# Mutating a minibinder against CysL

The binder covered a surface of the Flavobacteriales HTH-type transcriptional regulator CysL where helix, strands and loops formed a hydrophobic patch bordered by charged side chains. The 89-residue minibinder met it mainly through helix 1, supported by helix 4. All structures and outcomes here were computed, not measured.

Target sequence: MAALNESFKGSIRLGASTTVAQYVLPKHLALFKKKFPEIQSELKDGNTEHIENLLAESKIDLGIVEGQSKRQNIKYIPFTKDEIVLCTGINNPTIKKTEITLSELQKLPLVIREQGSGSLEVIVSALKNVNVKFSHLNIEMILESSKSIKSYLLHSNAFAFLSVHSIFKELKNNELKIIDIKDLSIERYFYFIIQQGGSNHLKELFLKFMNRDNFKL

Starting binder: SEVQEAYNELLNIVQYATKMLGINFNPEDAFDELEIDEENPTYEDYRRYFEEVKRRAVKHAEEQGQEELVREIREAYEKAIEKLDEVYS

In silico complex, binder last:
Amino acid sequence: MAALNESFKGSIRLGASTTVAQYVLPKHLALFKKKFPEIQSELKDGNTEHIENLLAESKIDLGIVEGQSKRQNIKYIPFTKDEIVLCTGINNPTIKKTEITLSELQKLPLVIREQGSGSLEVIVSALKNVNVKFSHLNIEMILESSKSIKSYLLHSNAFAFLSVHSIFKELKNNELKIIDIKDLSIERYFYFIIQQGGSNHLKELFLKFMNRDNFKL
Amino acid sequence: SEVQEAYNELLNIVQYATKMLGINFNPEDAFDELEIDEENPTYEDYRRYFEEVKRRAVKHAEEQGQEELVREIREAYEKAIEKLDEVYS
Repeated sequence: MAALNESFKGSIRLGASTTVAQYVLPKHLALFKKKFPEIQSELKDGNTEHIENLLAESKIDLGIVEGQSKRQNIKYIPFTKDEIVLCTGINNPTIKKTEITLSELQKLPLVIREQGSGSLEVIVSALKNVNVKFSHLNIEMILESSKSIKSYLLHSNAFAFLSVHSIFKELKNNELKIIDIKDLSIERYFYFIIQQGGSNHLKELFLKFMNRDNFKL
Repeated sequence: SEVQEAYNELLNIVQYATKMLGINFNPEDAFDELEIDEENPTYEDYRRYFEEVKRRAVKHAEEQGQEELVREIREAYEKAIEKLDEVYS
């Protein structure tokens, strides 16, 4: 018991969906490494389906993803809340107000993520719940990363749904703006995923560490 | 306008904060409650507005123990005031 903290050694293999891997997890990994300097970590990223497959194949010890596909033999543990927001370039003249209706949304030129994207699945489901068919949206472009979508928004009059975590820098730098949608809020959780019956004791240490850090939000 | 440009970063960070906190805070409510004449606002009107928006957003972030978010809101407010001062210098 007395030697548990800084005596931890070994390696842990992490996987995360693209948004989590790029915009959420790296700060926590840096703090984790500072606290446990003798633990080696690696992080693989990919879409949610890919990360779930890596976990099922025991190629990672722990994953962090958006959503809860309820795959057999995977345990899903809530980590933190996320909101997917409509955003556009700060200079886009198409919408000058901070809130629009669902009818106005359907007329906007949109950029979306690829099939297999956890973010796209959540967006499609949320729209269906307010009786907006995805096929009725005006899809201008499909891009496979939040980074490329943001760059596209800065050089066009398009709109995109992005995780609020992914656009903090652009909001701070006054490059993008958020447009609220009346009667629509697209909320989700990020989940830790672990294989039931798997055993790398460092995953429990990592989960405990993340719960303390997440305590503040 | 130049005042809007001074405010844009604060507005963006406050909107970010409302999403991170899961709250319904509209900064325009503060503008309306201060009874500022939109046609002829003064420097003091805008200064009061920026400060009230910051105060409400900070209060919400403090209630949820979000220290980093409090710091980001205050930083955005200070930048907004500096730019506002430049506009009226």

Each round mutated the working design, the best so far, and was compared with it. Mutated residues belong to the binder, and their contact partners to the target.

## Round 1

Glutamate 9 was mutated to lysine, tyrosine 16 to phenylalanine and threonine 18 to glycine. Glu9 had grazed Lys172 and Asn174, Tyr16 had rested on Val164, Phe168 and Leu171, and Thr18 had lacked a partner.

The variant was much less likely to bind, by the model. Phe16 kept those contacts and added Leu217, while Lys9 met Asn174. Glycine may have loosened helix 1, or Lys9 repelled target Lys172.

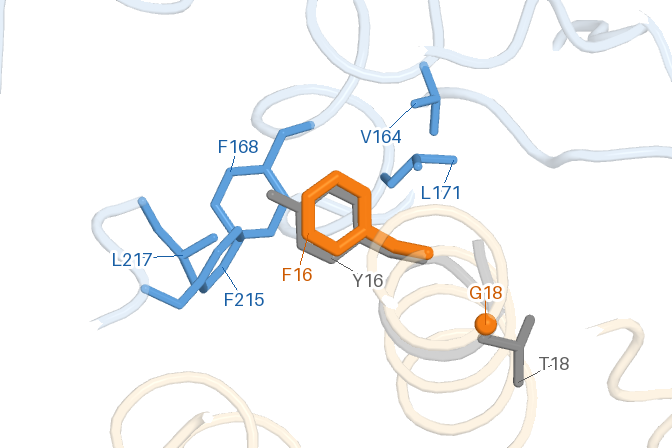
Tyrosine 16 to phenylalanine and threonine 18 to glycine, with old side chains gray, new ones orange and target residues, including Phe168 and Leu171, blue. Dashes in these pictures mark polar contacts in a single prediction; the text counts only contacts that most of the models share.

## Round 2

Asparagine 8, which had brushed Asn174, changed to phenylalanine, and glutamine 66, near Lys216 and Leu217, to leucine.

Predicted binding was essentially unchanged, and the starting design stayed. Phe8 lay against Ile90 and Lys177, and Leu66 against Leu217, without evident benefit.

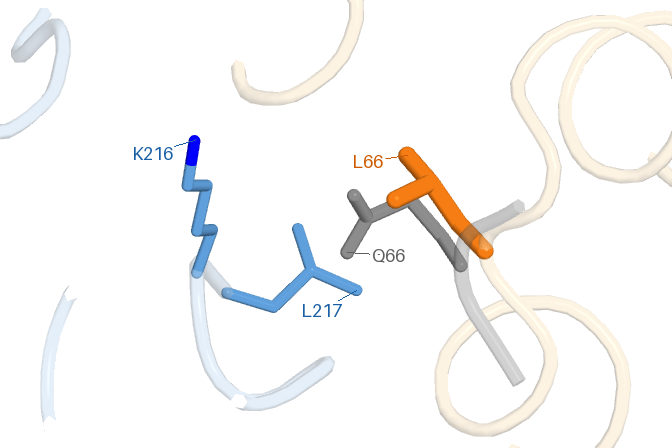
Glutamine 66 to leucine, with target Lys216 and Leu217.

## Round 3

Leucine 11 went to isoleucine and asparagine 26 to lysine. Neither had steadily contacted the target.

The pair was predicted to stabilize the complex and entered the working design. Lys26, in a loop, formed a salt bridge with Glu99, perhaps outweighing a lost hydrogen bond from binder Asn12 to target Asn174. Ile11 found no partner.

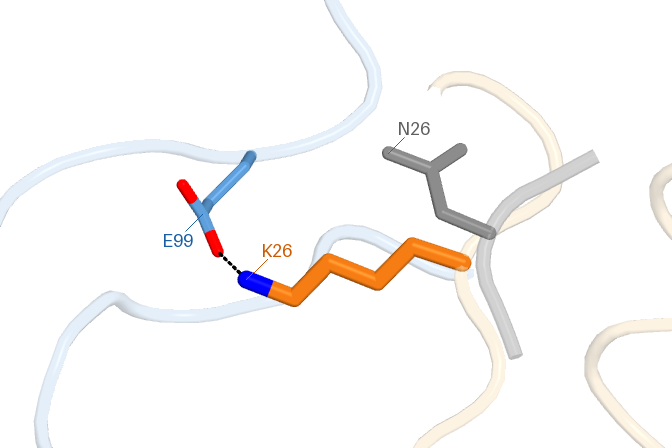
Asparagine 26 to lysine, with target Glu99.

## Round 4

The mutations were asparagine 8 to tryptophan, glutamate 9 to alanine and tyrosine 16 to alanine. Asn8 had touched Ile90, Glu9 had skimmed Lys172 and Asn174, and Tyr16 had covered the hydrophobic patch.

Expected binding was about the same, and nothing was kept. Trp8 spanned Ile90, Thr98 and Lys177, while Ala16 retained only Phe168. Binder Met20 spread onto target Val164 and Phe168, possibly compensating alongside Trp8.

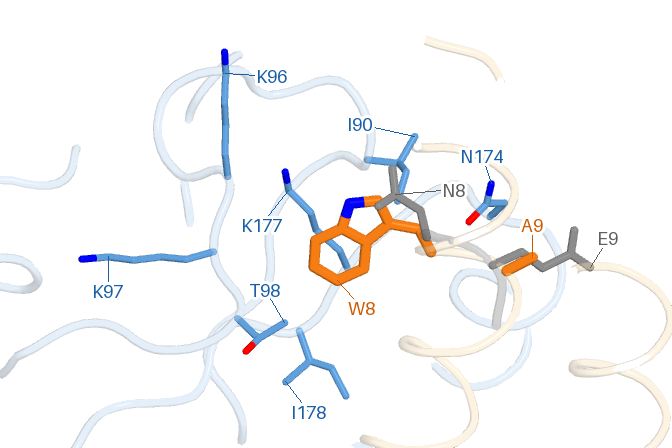
Asparagine 8 to tryptophan and glutamate 9 to alanine, with target Ile90, Thr98, Asn174 and Lys177.

## Round 5

Isoleucine 13, which had leaned on Lys172, changed to glutamine, and tyrosine 16, on the hydrophobic patch, to isoleucine.

A much weaker binder was expected. The pose shifted, Gln13 hydrogen-bonded to the Lys172 backbone, and Ile16 traded Val164 for Lys172. Binder Glu72 lost its packing against target Phe168, suggesting a poorer fit.

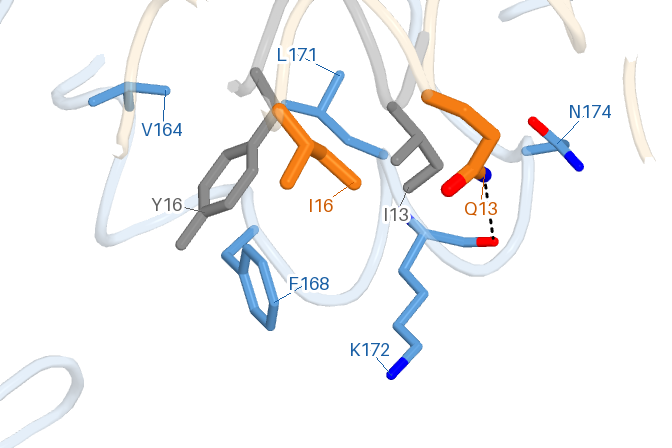
Tyrosine 16 to isoleucine and isoleucine 13 to glutamine, with target Val164, Phe168 and Lys172.

## Round 6

Methionine 20 and glycine 65 were each mutated to tyrosine, and glutamine 66 to phenylalanine. Met20 had contacted His165 and Leu217, Gly65 had grazed Lys216, and Gln66 had touched Leu217.

By the model, binding became far less likely. The binder could not be placed reliably, perhaps because three new rings crowded the target's C-terminus.

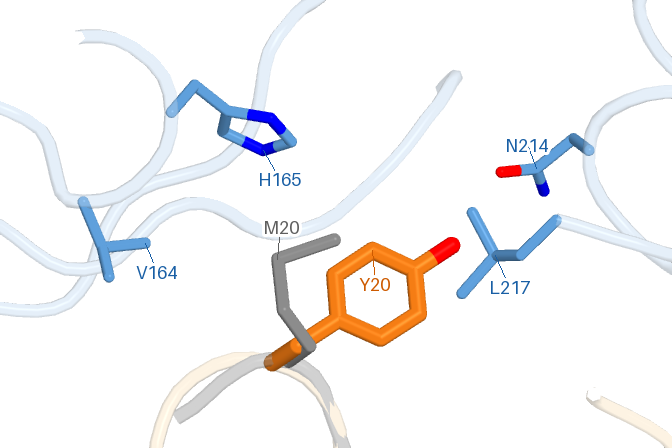
Methionine 20 to tyrosine, laid onto the earlier pose, with target His165 and Leu217.

## Round 7

Asparagine 12 went to glutamine and lysine 19 to isoleucine. Asn12 had hydrogen-bonded to the backbone of Leu171 and Leu176, and Lys19 had formed salt bridges with Glu83 and Asp180.

The mutations were predicted to destabilize the complex severely, leaving no dependable pose. Isoleucine cannot pair with acids, and glutamine may have been too long for the backbone site.

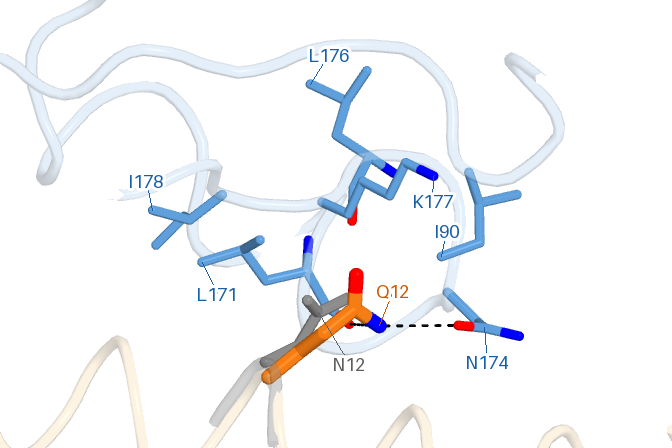
Asparagine 12 to glutamine, with target Leu171 and Leu176.

## Round 8

This round changed glutamate 5 to glutamine, glutamate 72 to serine and glutamate 75 to aspartate. Glu5 had lacked steady contacts. On helix 4, Glu72 and Glu75 had paired with Lys172, and Glu72 had also touched Phe168.

The variant was expected to be a weaker binder. Gln5 only brushed Asn174, and both salt bridges vanished, probably because serine lacks charge and aspartate fell short.

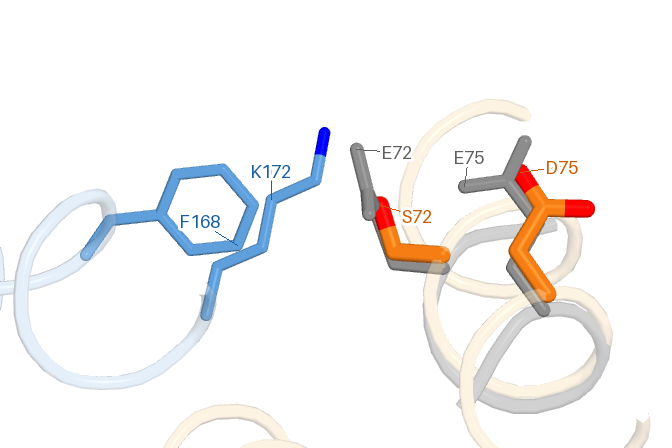
Glutamate 72 to serine and glutamate 75 to aspartate, with target Phe168 and Lys172.

## Round 9

Asparagine 12 was mutated to isoleucine, glutamine 66 to lysine and glutamate 68 to tryptophan. Their respective partners had been the Leu171 and Leu176 backbone, Leu217, and Lys27.

Binding was less likely, by the model. Lys66 gained a hydrogen bond to the Leu217 backbone, but nonpolar Ile12 merely rested on Leu171. Losing its backbone bonds, and the salt bridges from binder positions 26 and 68, plausibly cost more.

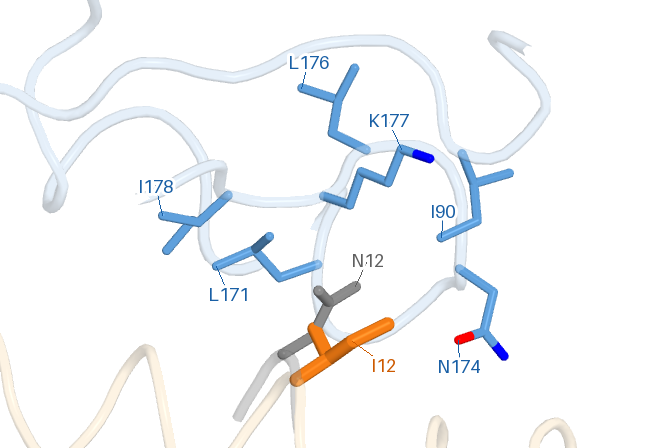
Asparagine 12 to isoleucine, with target Leu171 and Leu176.

## Round 10

Glutamate 5 changed to lysine, glutamine 15 to tyrosine and glutamate 72 to aspartate. Glu5 had been free, Gln15 had touched Ile178, and Glu72 had engaged Phe168 and Lys172.

A large destabilization was predicted. Lys5 grazed Asn174, Tyr15 turned to Thr98, and Asp72 lost the salt bridge. Binder Asn12 also lost its bond to target Leu171, and either loss could have contributed.

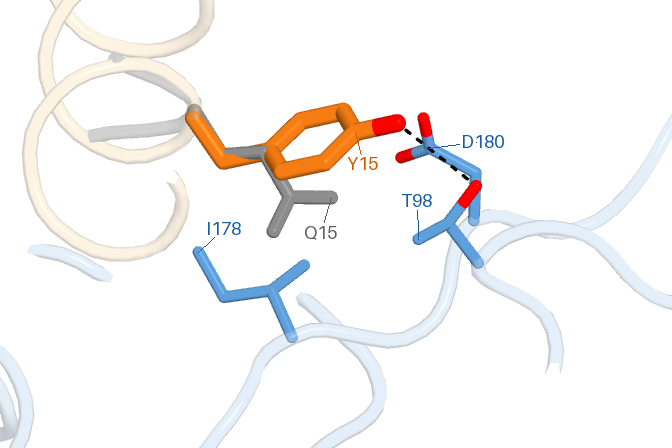
Glutamine 15 to tyrosine, with target Thr98, Ile178 and Asp180.

## Round 11

Glutamate 5 and asparagine 8 each went to tyrosine, and glutamate 35 to glycine. Only Asn8 had held a steady contact, with Ile90.

Expected to be a stronger binder, this variant became the working design. Tyr5 hydrogen-bonded to Asn91 and, through its backbone, to Asn174, while Tyr8 lay across Ile90 and Lys177. Gly35 made no contact, so the tyrosines probably helped by extending the interface.

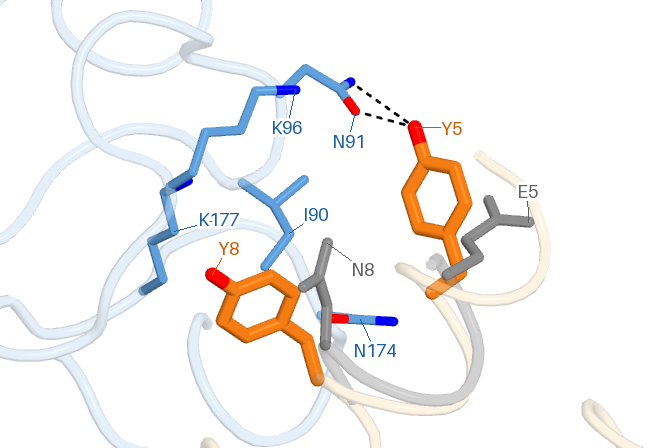
Asparagine 8 and glutamate 5 to tyrosine, with target Ile90, Asn91, Asn174 and Lys177.

## Round 12

The mutations were glutamine 4 to arginine, glutamate 28 to glutamine and glutamate 72 to isoleucine. Gln4 had skimmed Ile90, Glu28 had grazed Thr98, and Glu72 had held Phe168 and Lys172.

Together they were predicted to destabilize the complex. Arg4 hydrogen-bonded to Asn91 and Gln28 stayed marginal. Ile72 disengaged and binder Glu75 released target Lys172, probably the decisive losses.

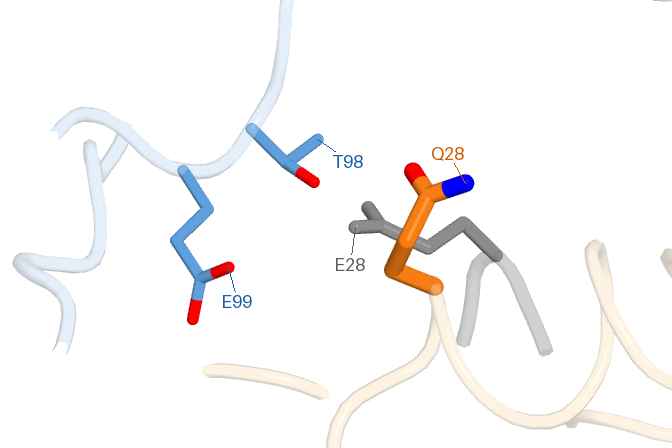
Glutamate 28 to glutamine, with target Thr98 and Glu99.

## Round 13

Leucine 21, without a target partner, changed to proline, and glutamate 28, near Thr98, to threonine.

The model judged binding less likely. Thr28 hydrogen-bonded to Glu99 and Asp180, but the pose moved, costing binder Tyr5, Asn12 and Ile13 contacts. Proline may have distorted helix 1.

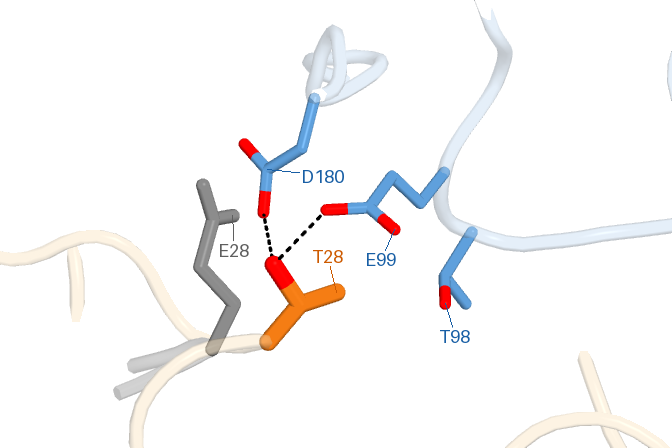
Glutamate 28 to threonine, with the old binder laid onto the new pose beside target Glu99 and Asp180.

## Round 14

Asparagine 12, bonded to the Leu171 and Leu176 backbone, went to aspartate, and glutamine 66, near Lys216, to leucine.

A far weaker binder was predicted, with no trustworthy pose. Leu66 had been tolerated in round 2, implicating Asp12, whose charged side chain cannot donate hydrogen bonds as an amide does.

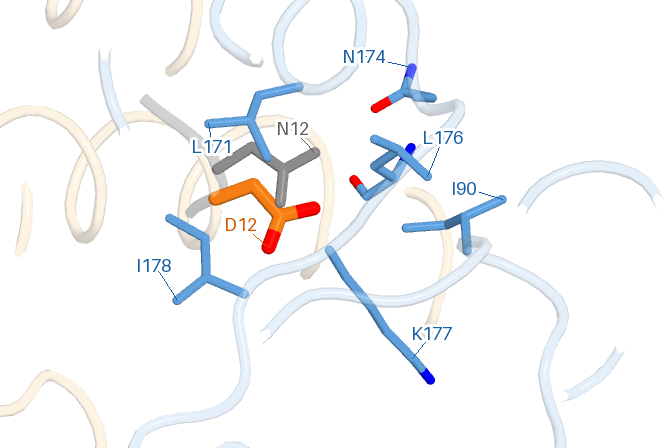
Asparagine 12 to aspartate, with target Leu171 and Leu176.

## Round 15

Tyrosine 7 was mutated to phenylalanine, glutamate 9 to glutamine and threonine 18 to alanine. Tyr7 had brushed Thr98, Glu9 had hydrogen-bonded to Asn174, and Thr18 had lacked a partner.

The set was predicted to stabilize the complex and was kept. The new side chains made slight contact at most. Elsewhere, binder Tyr5, Lys19 and Pro27 gained packing, while Tyr5 lost Asn91, Lys19 lost Val164 and Lys26 lost Glu99. These contacts did not clearly explain the gain, though alanine may have steadied helix 1.

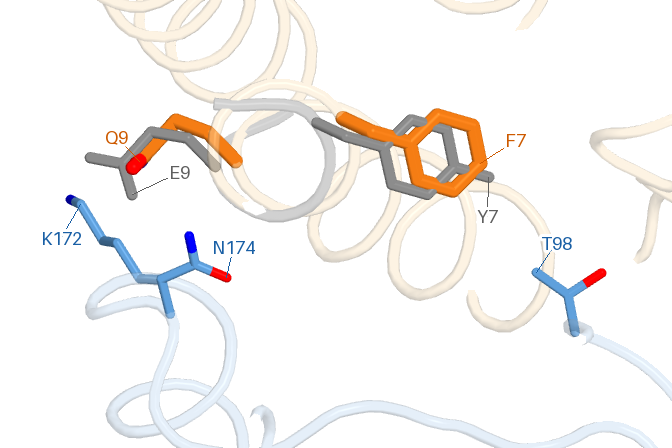
Glutamate 9 to glutamine and tyrosine 7 to phenylalanine, with target Thr98, Lys172 and Asn174.

## What the predictions favored

The best design combined rounds 3, 11 and 15 and was expected to be a much stronger binder than the start.

Final binder: SEVQYAFYQLINIVQYAAKMLGINFKPEDAFDELGIDEENPTYEDYRRYFEEVKRRAVKHAEEQGQEELVREIREAYEKAIEKLDEVYS

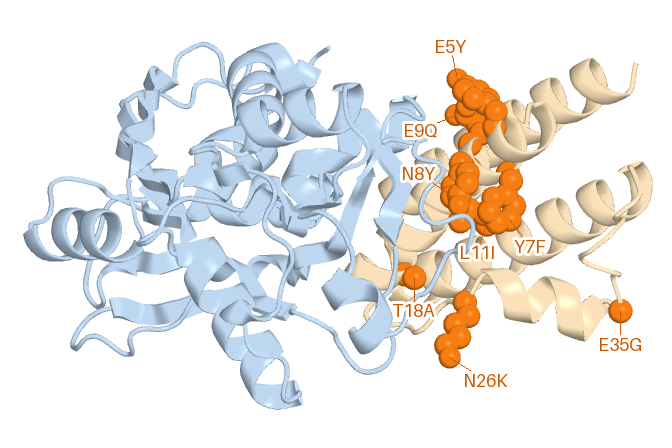
The final complex, with the target pale blue, the binder pale orange and mutated side chains as orange spheres.

Because mutations came in groups, individual preferences remained inferences. The predictions most consistently favored asparagine at binder position 12, bonding to the target backbone at Leu171 and Leu176, and glutamate at 72, long enough to reach target Lys172. More tentatively, they favored binder Lys19 against target Glu83 and Asp180, flexible Met20 against His165 and Leu217, and tyrosines at 5 and 8 near Asn174 and Ile90.

Binder Tyr16 covered the hydrophobic patch, although alanine was tolerated there alongside Trp8. The predictions disfavored variants that put glycine or proline into helix 1, clustered aromatic rings near the target's C-terminus, or replaced binder Asn12 or Glu72.